A single tryptophan, the only one in the target's sequence, sits on the helical surface that this nanobody is modelled against, with a tyrosine and several charged side chains nearby. The target is a DUF465 domain-containing protein from Microvirga ossetica, and the binder is a 124-residue VHH.

Target sequence: MSLKQLIPTSILPHEEPSARSLSDDDLKILWIARTLTNIDAQCCEDILNIEQSELEIEQKKYIRDQLMRKYQERRAPYQALLESLGR

Starting binder: QVQLQESGGGLVQAGGSLRLSCAASEHTSSIYAVGWFRQAPGKEREFVAAIDLVVGLTYYADSVKGRFTISRDNAKRTQYLQMSSLKPEDTAVYYCAAGREGGNWELGRGYDYWGQGTQVTVSS

Co-folded model of the target and the binder:
């Protein structure tokens, strides 16, 4: 689901009495947060699948460590973008 | 309704290059991620590359990193897959896809629209 579908631009200026209009950077921050949540959910699903598999304990540990590295690499550019937007 | 159309497939010698194109039939404000997948005969569909259109980040399967480049022309609503240093193992039907969410681009469930596919054949 797109953040632009969840937060229509029509709420920005006409809600000015609340002083809570969203900038383009605010929308990108929301998108990044949603995307990081999706990456984490996928990571958790993959970890659960390995833990429930018939693999030996040491094989599970090895694959879990590889999955954690994979998902950290997926997160890293989004984390960097979030920091650059001055959250 | 969005329809995706791939073009640019064909027969190419190993080591050669091809550029695939994927154009959307109409504009929609709901598309924020685009990607390419491929499927060889007798194999499951696999992820190739994706772009997060909101922030401009690109992603590649390990098997194509350094050889393939995904790009997007927003004015034309067209994404491209530039394929270089092609190998016989790259032989497959290539599908473009477009989706409304990010973070799931290796999984087909993150894409709502799919093209018909274009054949790429790499001869040795």
């Amino acid at each position: 689901m797109s953040l632009k579908q969840l937060i229509p631009t029509s709420i920005l200026p006409h809600e000015e009495p609340s002083a809570r209009s969203l900038s383009d950077d605010d929308l990108k921050i929301l998108w990044i947060a949603r995307t990081l949540t999706n990456i984490d959910a996928q990571c958790c699903e993959d970890i659960l699948n390995i833990e429930q598999s018939e693999l030996e304990i040491e094989q599970k540990k090895y694959i879990r460590d590889q999955l954690m590295r994979k998902y950290q690499e997926r997160r890293a550019p989004y984390q960097a973008l979030l920091e650059s937007l001055g959250r | 309704q969005v329809q995706l159309q791939e073009s640019g497939g064909g027969l190419v010698q190993a080591g050669g290059s091809l550029r695939l194109s994927c154009a959307a039939s109409e504009h929609t404000s709901s598309i924020y991620a685009v990607g390419w997948f491929r499927q060889a005969p007798g194999k499951e569909r696999e992820f190739v590359a994706a772009i997060d259109l909101v922030v401009g980040l690109t992603y590649y399967a390990d098997s194509v990193k350094g050889r393939f480049t995904i790009s997007r022309d927003n004015a034309k609503r067209t994404q491209y897959l530039q394929m270089s240093s092609l190998k016989p193992e790259d032989t497959a039907v290539y599908y473009c896809a477009a989706g409304r969410e990010g973070g799931n681009w290796e999984l087909g469930r993150g894409y709502d629209y799919w093209g018909q596919g274009t054949q790429v054949t790499v001869s040795s």

Every structure and every effect on binding described here is computed, not measured. Residues are numbered sequentially along each chain, without an antibody numbering scheme. Each step edits the parent sequence, meaning the best binder so far, and is compared with it.

## Step 1: Asp52 and Leu107

Binding with p.Asp52Ser/p.Leu107Gly is predicted to worsen sharply. In the parent sequence, Asp52 of CDR2 lies against the target's Trp31 and Tyr78 and hydrogen bonds to both, while Leu107 of CDR3 rests on the target's Gln42. Serine is shorter than aspartate and uncharged, and glycine has no side chain, so either edit could remove support. The variant cannot be placed reliably on the target and is set aside.

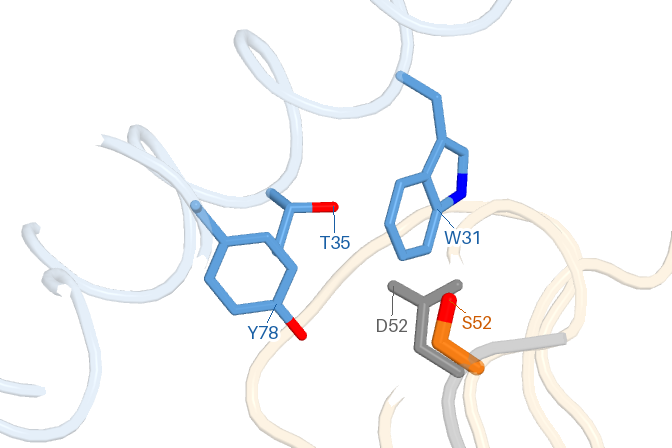
The p.Asp52Ser edit, with the old side chain in gray, the new one in orange and the target's Trp31, Thr35 and Tyr78 in blue. In every panel, a dashed line is a polar contact in that particular model; the text follows the consensus of the predictions, so the two can differ.

## Step 2: Asp52 and Glu106

With p.Asp52Tyr/p.Glu106Gln, affinity for the target will probably decrease a great deal, according to the prediction. Tyrosine puts a large ring where a compact carboxylate accepts two hydrogen bonds. Glutamine removes the charge that pairs Glu106, in CDR3, with the target's Lys70 and Arg74. No dependable model of the complex emerges, and the two effects cannot be separated.

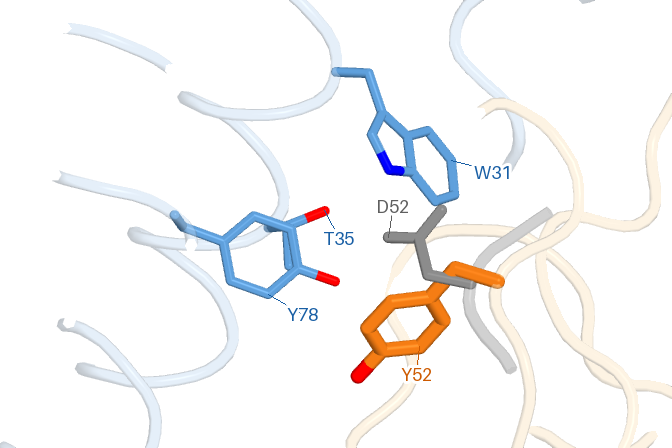
The p.Asp52Tyr edit, laid onto the parent's pose beside the target's Trp31, Thr35 and Tyr78.

## Step 3: Asp52 and Tyr59

When you put p.Asp52Gln/p.Tyr59Trp into the binder, predicted affinity falls steeply. Both original CDR2 residues touch the target's Tyr78, and both replacements are larger. Crowding around that ring, along with the loss of the carboxylate, is a plausible cause, though the variant's position is too uncertain to confirm it.

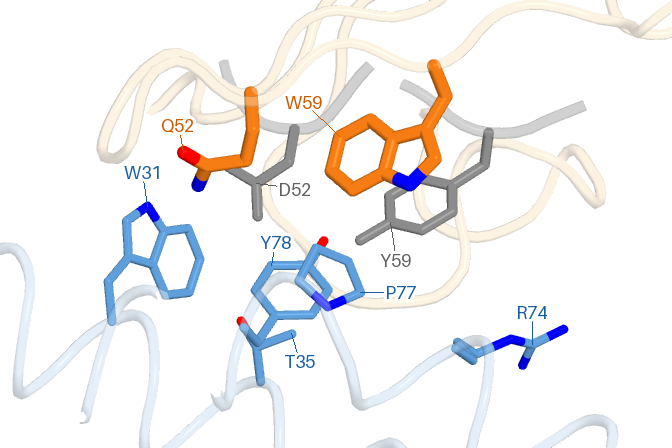
The p.Asp52Gln/p.Tyr59Trp edits with the target's Trp31, Thr35, Arg74, Pro77 and Tyr78.

## Step 4: Tyr32 and Val54

The computed change in binding for p.Tyr32Phe/p.Val54Ala is a decrease. Tyr32, in CDR1, touches the target's Ser2, Lys4 and Trp31, whereas phenylalanine, lacking the hydroxyl, keeps only Trp31. In CDR2, alanine still meets that tryptophan but offers less surface than valine. Either trim may thin the packing, and the starting binder remains the parent sequence.

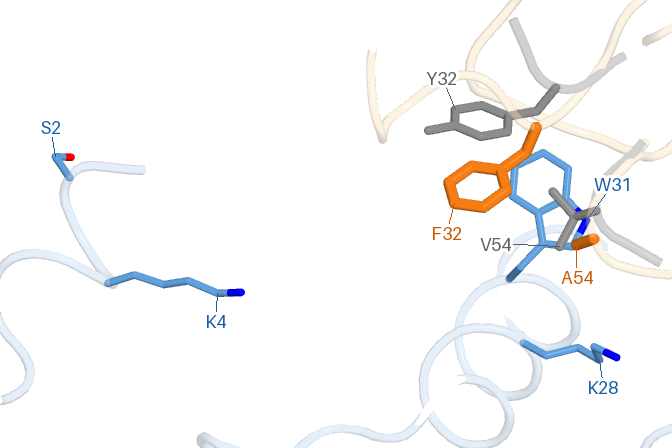
The p.Tyr32Phe/p.Val54Ala edits with the target's Ser2, Lys4, Lys28 and Trp31.

## Step 5: Val54, Asn104 and Trp105

Binding with p.Val54Met/p.Asn104Leu/p.Trp105Gly is predicted to improve. Met54 keeps valine's contact with the target's Trp31. In CDR3, Asn104 only grazes the target's Asn38 and Gln42, while leucine settles against Ile39 and Gln42. Glycine gives up the contact between Trp105 and the target's Tyr78. The binder also loses Gly102's hydrogen bond to Asn38 and Glu106's salt bridge to the target's Lys70.

Added nonpolar packing or a more pliable loop may outweigh these losses, but no single edit can take the credit. All three enter the parent sequence.

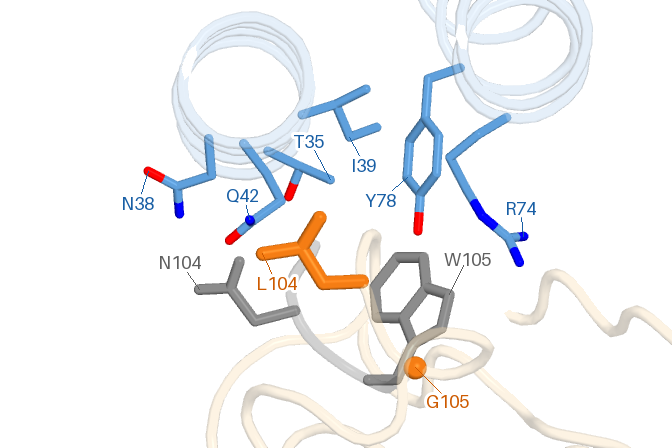
The p.Asn104Leu/p.Trp105Gly edits with the target's Thr35, Asn38, Ile39, Gln42, Arg74 and Tyr78.

## Step 6: Tyr32, Val55 and Leu104

After p.Tyr32Leu/p.Val55Trp/p.Leu104Asn, affinity is expected to decrease greatly. Val55, in CDR2, fits against the target's Ile32 and Leu81, where tryptophan may be too bulky. The other edits take an aromatic neighbor from the target's Trp31 and undo the leucine just gained. The model finds no convincing arrangement, so these explanations remain guesses.

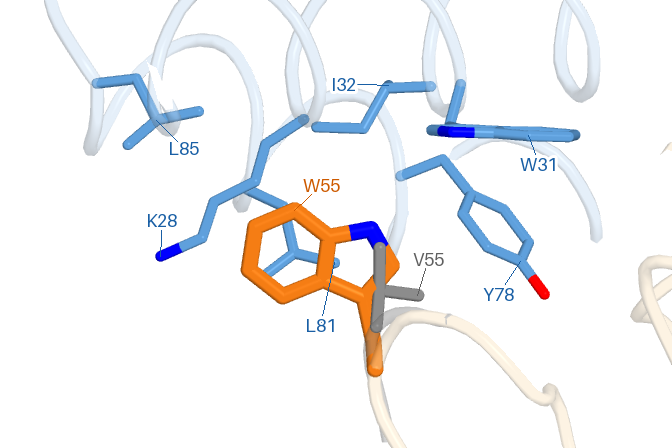
The p.Val55Trp edit with the target's Lys28, Trp31, Ile32, Tyr78, Leu81 and Leu85.

## Step 7: Arg100 and Glu106

When you put p.Arg100Gln/p.Glu106Gln into the binder, predicted affinity holds about level. Position 100 of CDR3 only brushes the target's Trp31 and Arg34 with either side chain. Gln106 still lies against the target's Arg74 but loses the salt bridge. That charge pair seems to contribute little, as is common when water competes for both partners. Neither edit is kept.

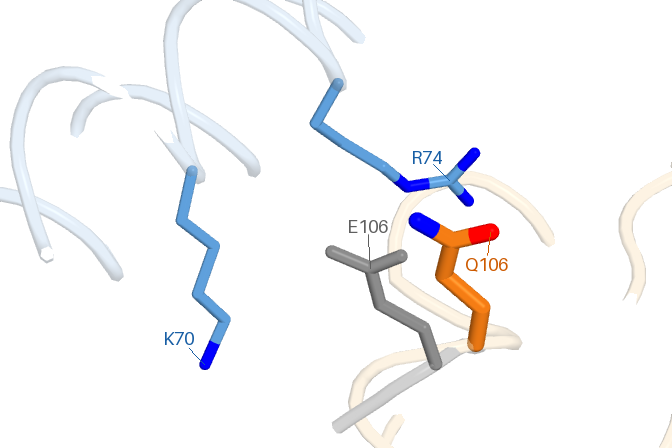
The p.Glu106Gln edit with the target's Lys70 and Arg74.

## Step 8: Arg100 and Glu106

The computed change in binding for p.Arg100Lys/p.Glu106Val is an increase. Lys100 makes no lasting contact. Val106 gives up the salt bridge but nestles against the target's Lys70, Tyr71 and Arg74, and its backbone hydrogen bonds to Tyr71. Lysine and arginine have long hydrocarbon stems, which may explain why a nonpolar residue suits this charged patch.

Elsewhere, the binder's Tyr32 gains hydrogen bonds to the target's backbone at Leu6 and Ile7, while a few contacts lapse, including Leu104's with the target's Ile39. Valine looks the likelier contributor, though it is not tested alone. Both edits are carried forward.

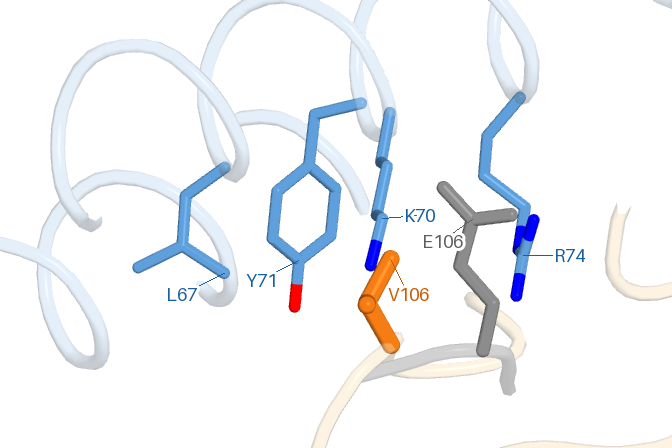
The p.Glu106Val edit with the target's Leu67, Lys70, Tyr71 and Arg74, the old binder laid onto the new pose.

## Step 9: Glu101 and Gly103

Binding with p.Glu101Arg/p.Gly103Asp is modelled as much worse. Glu101, in CDR3, forms a salt bridge with the target's Arg34, and arginine replaces that attraction with two positive charges close together. Asp103 gains contact with the target's Thr35 and a hydrogen bond to Asn38, but the binder's Leu104 loses a backbone bond to the target's Arg74. Repulsion, a disturbed loop or both probably outweigh the new contacts.

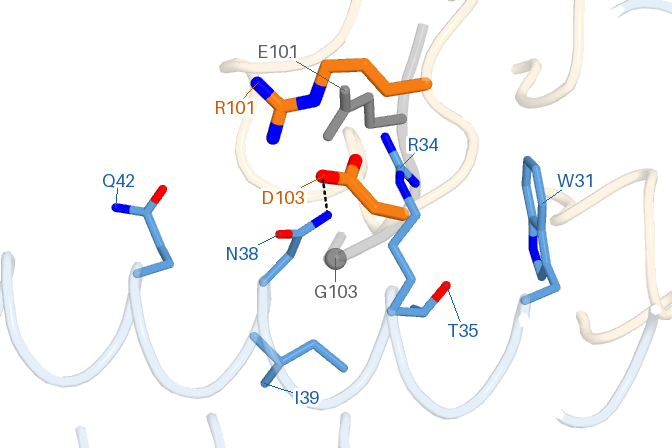
The p.Glu101Arg/p.Gly103Asp edits with the target's Trp31, Arg34, Thr35, Asn38, Ile39 and Gln42.

## Step 10: Gly102 and Arg109

With p.Gly102Asp/p.Arg109Asn, affinity is expected to drop sharply. In the current parent sequence, Gly102 bonds through its backbone to the target's Asn38, and Arg109, also in CDR3, pairs with the target's Glu45 and Asp46. Asp102 still bonds to Asn38, but Asn109 has no stable partner. The whole binder shifts, and its Tyr32 loses both bonds to the target's backbone. Making room for a side chain at 102 could cause the shift, although the lost salt bridges confound that reading.

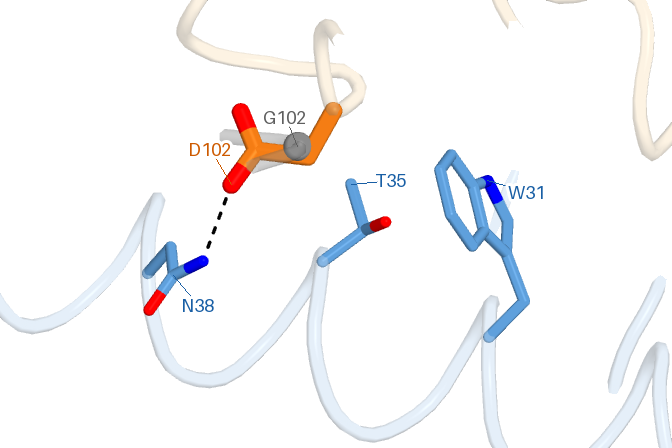
The p.Gly102Asp edit with the target's Trp31, Thr35 and Asn38.

## Step 11: Ala33 and Tyr111

When you put p.Ala33Val/p.Tyr111Val into the binder, predicted affinity rises. Neither position, 33 in CDR1 or 111 in CDR3, touches the target consistently before or after. The binder's Arg109 gains a backbone hydrogen bond to the target's Gln42, while the binder's Tyr32 and Tyr59 lose some contacts. These changes do not explain the gain, which may come indirectly from loop shape. Both edits join the parent sequence.

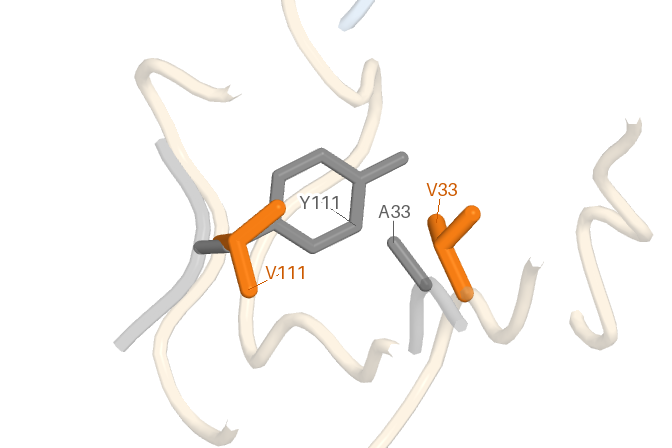
The p.Ala33Val/p.Tyr111Val edits, with no target residue close enough to be drawn.

## Step 12: Leu57 and Gly102

The computed change in binding for p.Leu57Val/p.Gly102Leu is a large decrease. Val57, in CDR2, keeps leucine's contacts with the target's Pro77 and Tyr78. Leu102 presses against the target's Thr35, Asn38 and Ile39, but glycine's backbone bond to Asn38 is gone. Together with step 10, this suggests that a close backbone approach matters more at 102 than added packing.

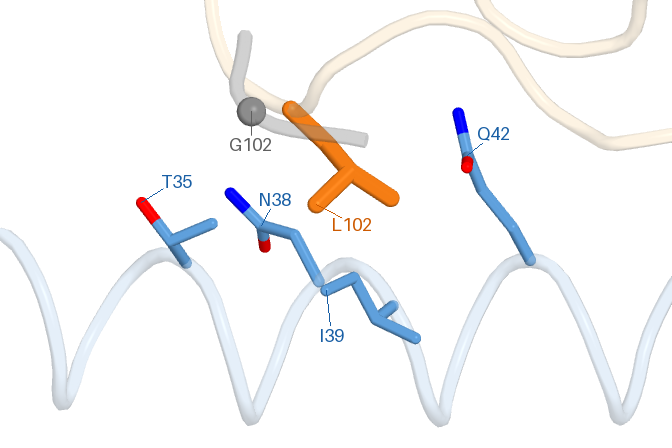
The p.Gly102Leu edit with the target's Thr35, Asn38, Ile39 and Gln42, the old binder laid onto the new pose.

## Step 13: Asp52 and Leu104

Binding with p.Asp52Ser/p.Leu104Ala is predicted to worsen greatly, leaving no trustworthy pose. Leu104 now bonds to the target's Arg74 through its backbone, which alanine could in principle also do. Suspicion therefore falls more on Ser52, whose single hydroxyl is unlikely to serve the target's Trp31 and Tyr78 as a carboxylate does.

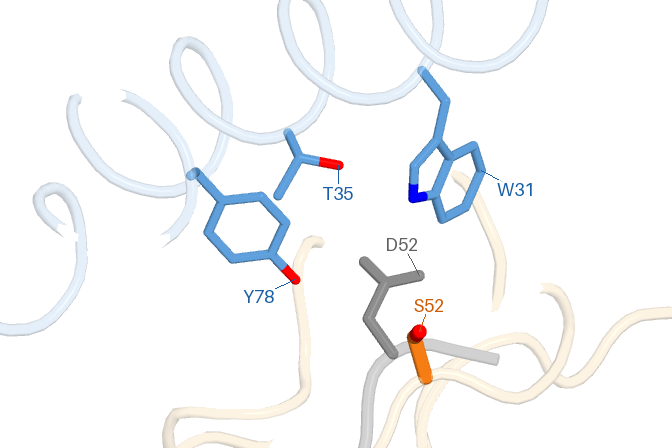
The p.Asp52Ser edit, laid onto the parent's pose beside the target's Trp31, Thr35 and Tyr78.

## Step 14: Asp52 and Leu107

After p.Asp52Thr/p.Leu107Phe, affinity is expected to decrease steeply. Threonine shares serine's short reach and adds a branch beside the target's Trp31 and Tyr78. Leu107 by now lies against the target's Asp46 and Leu67, where a rigid ring may fit differently. The complex is too uncertain for new contacts to be read.

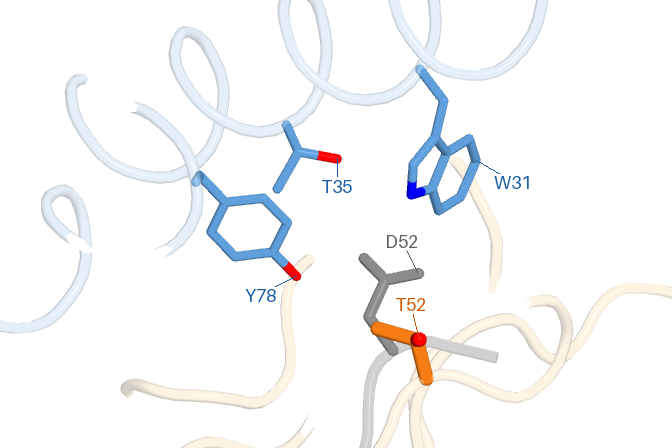
The p.Asp52Thr edit, laid onto the parent's pose beside the target's Trp31, Thr35 and Tyr78.

## Step 15: Asp52 and Leu104

When you put p.Asp52Gly/p.Leu104Val into the binder, predicted affinity falls a long way, and the binder finds no clear seat. Glycine removes the side chain that bridges the target's Trp31 and Tyr78, and branched valine may constrain CDR3. Every Asp52 replacement comes with a second edit, but the shared outcome strongly suggests that the aspartate is an anchor.

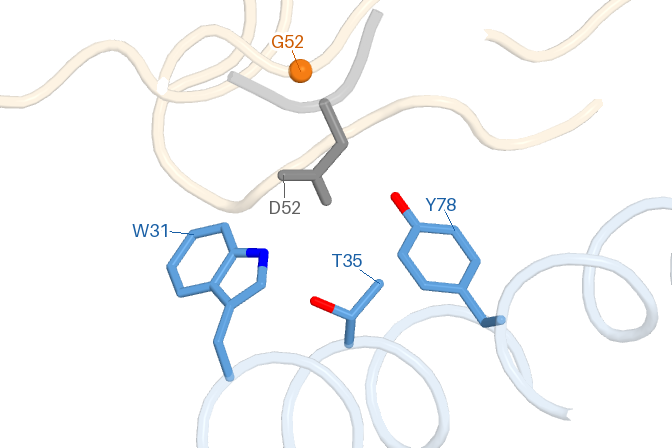
The p.Asp52Gly edit, laid onto the parent's pose beside the target's Trp31, Thr35 and Tyr78.

## Step 16: Val106, Leu107 and Arg109

The computed change in binding for p.Val106Phe/p.Leu107Tyr/p.Arg109Glu is close to none. Phe106 keeps contact with the target's Lys70 and Tyr71 and adds Arg74, but loses the backbone bond to Tyr71. Tyr107 retains the target's Asp46 and lets go of Leu67. Glu109 trades a salt bridge for a negative charge near the target's acidic Glu45 and Asp46.

Such a reversal would normally be costly. Either the aromatic residues compensate or the charge at 109 matters less than its contacts imply. The parent sequence stays as it is.

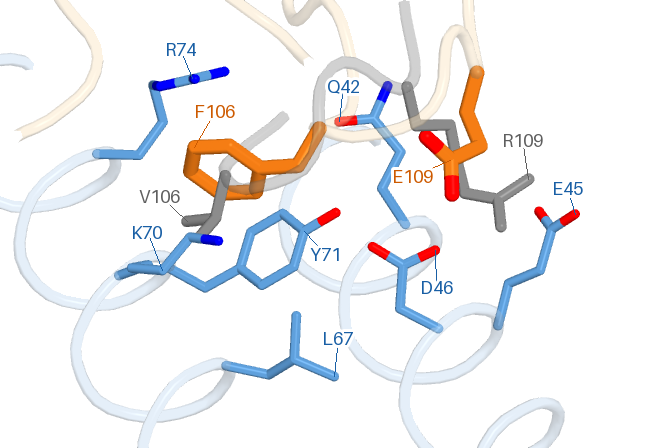
The p.Val106Phe/p.Arg109Glu edits with the target's Gln42, Glu45, Asp46, Leu67, Lys70, Tyr71 and Arg74.

## Step 17: Leu57 and Tyr59

Binding with p.Leu57His/p.Tyr59Gly is modelled as far worse. Leu57 covers the target's Pro77 and Tyr78, and Tyr59 covers the target's Arg74 and Tyr78. A more polar residue at one position and no side chain at the other probably strip the packing around Tyr78, though there is no reliable structure to inspect.

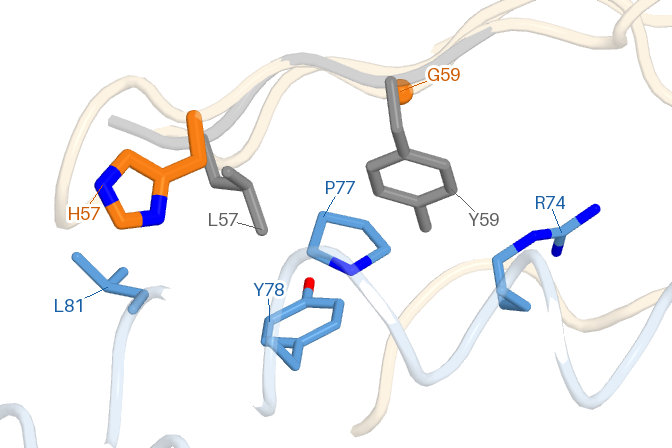
The p.Leu57His/p.Tyr59Gly edits, laid onto the parent's pose beside the target's Arg74, Pro77, Tyr78 and Leu81.

## Step 18: Leu104, Gly105 and Gly110

With p.Leu104Ala/p.Gly105Ser/p.Gly110Met, affinity is expected to decrease. The backbone hydrogen bonds from Leu104 to the target's Arg74 and from Gly105 to the target's Gln42 both disappear, and Met110 only skims the surface. The binder's unedited Gly103 also loses its bond to Gln42. Side chains can influence backbone contacts through loop shape, which seems to happen here.

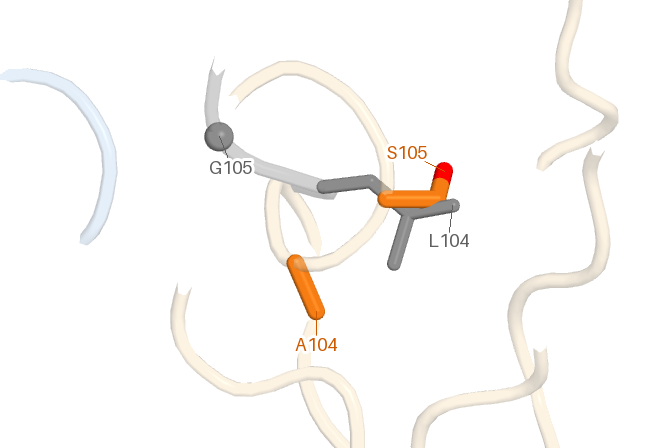
The p.Leu104Ala/p.Gly105Ser edits, with the old binder laid onto the new pose and no target residue close enough to be drawn.

## Step 19: Leu57 and Gly103

When you put p.Leu57Ala/p.Gly103Tyr into the binder, predicted affinity falls sharply. Alanine offers less surface than leucine to the target's Pro77 and Tyr78. Tyrosine adds a large ring where Gly103 brings its backbone up to the target's Gln42. Lost packing and crowding are both plausible, but the variant's placement is too doubtful to tell.

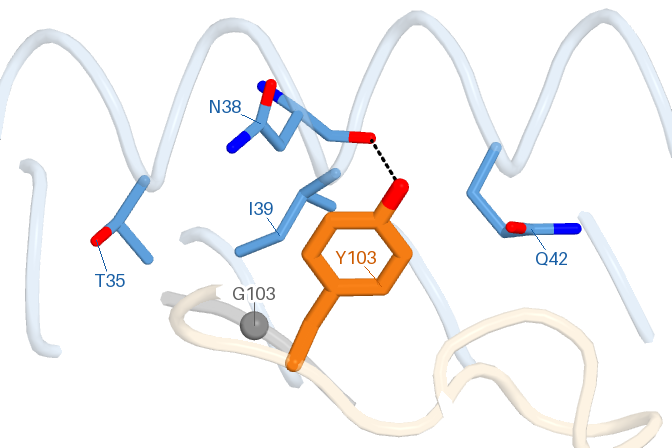
The p.Gly103Tyr edit with the target's Thr35, Asn38, Ile39 and Gln42.

## What the target wants

The best design comes from step 11 and carries p.Ala33Val/p.Val54Met/p.Arg100Lys/p.Asn104Leu/p.Trp105Gly/p.Glu106Val/p.Tyr111Val. It is predicted to bind far better than the starting binder, with a confidently modelled interface.

Final binder: QVQLQESGGGLVQAGGSLRLSCAASEHTSSIYVVGWFRQAPGKEREFVAAIDLMVGLTYYADSVKGRFTISRDNAKRTQYLQMSSLKPEDTAVYYCAAGKEGGLGVLGRGVDYWGQGTQVTVSS

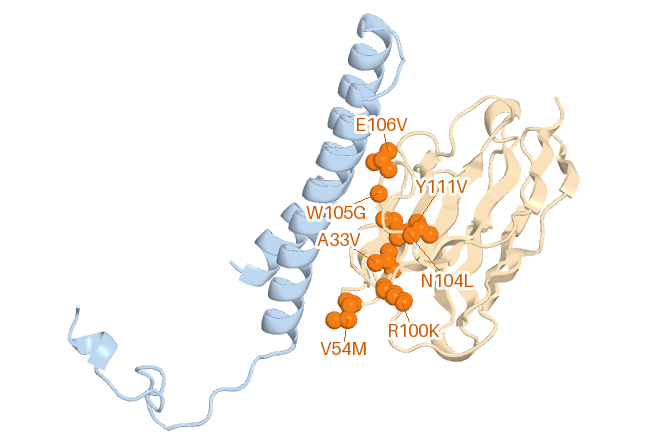
The whole final complex, with the target in pale blue, the binder in pale orange and side chains that differ from the start as orange spheres.

The predictions favor a binder anchored on the target's Trp31 and Tyr78. On the binder, Asp52 hydrogen bonds to both, while Tyr32, Met54, Val55, Leu57 and Tyr59 supply aromatic and nonpolar packing on and around them.

In CDR3, they favor an acidic residue at 101 facing the target's Arg34, and glycines at 102, 103 and 105 that let the backbone reach the target's Asn38 and Gln42. Leucine at 104 and valine at 106 suit the stretch that meets the target's Lys70, Tyr71 and Arg74. Valines at binder positions 33 and 111 are favored as a pair, for reasons the contacts leave open. Salt bridges from 106 and 109 appear negotiable.

Because the edits come in groups, the warnings are inferences. The predictions argue against replacing the binder's Asp52, putting bulk at 55, paring down 57 and 59, placing a positive charge at 101, or adding side chains at 102 and 103.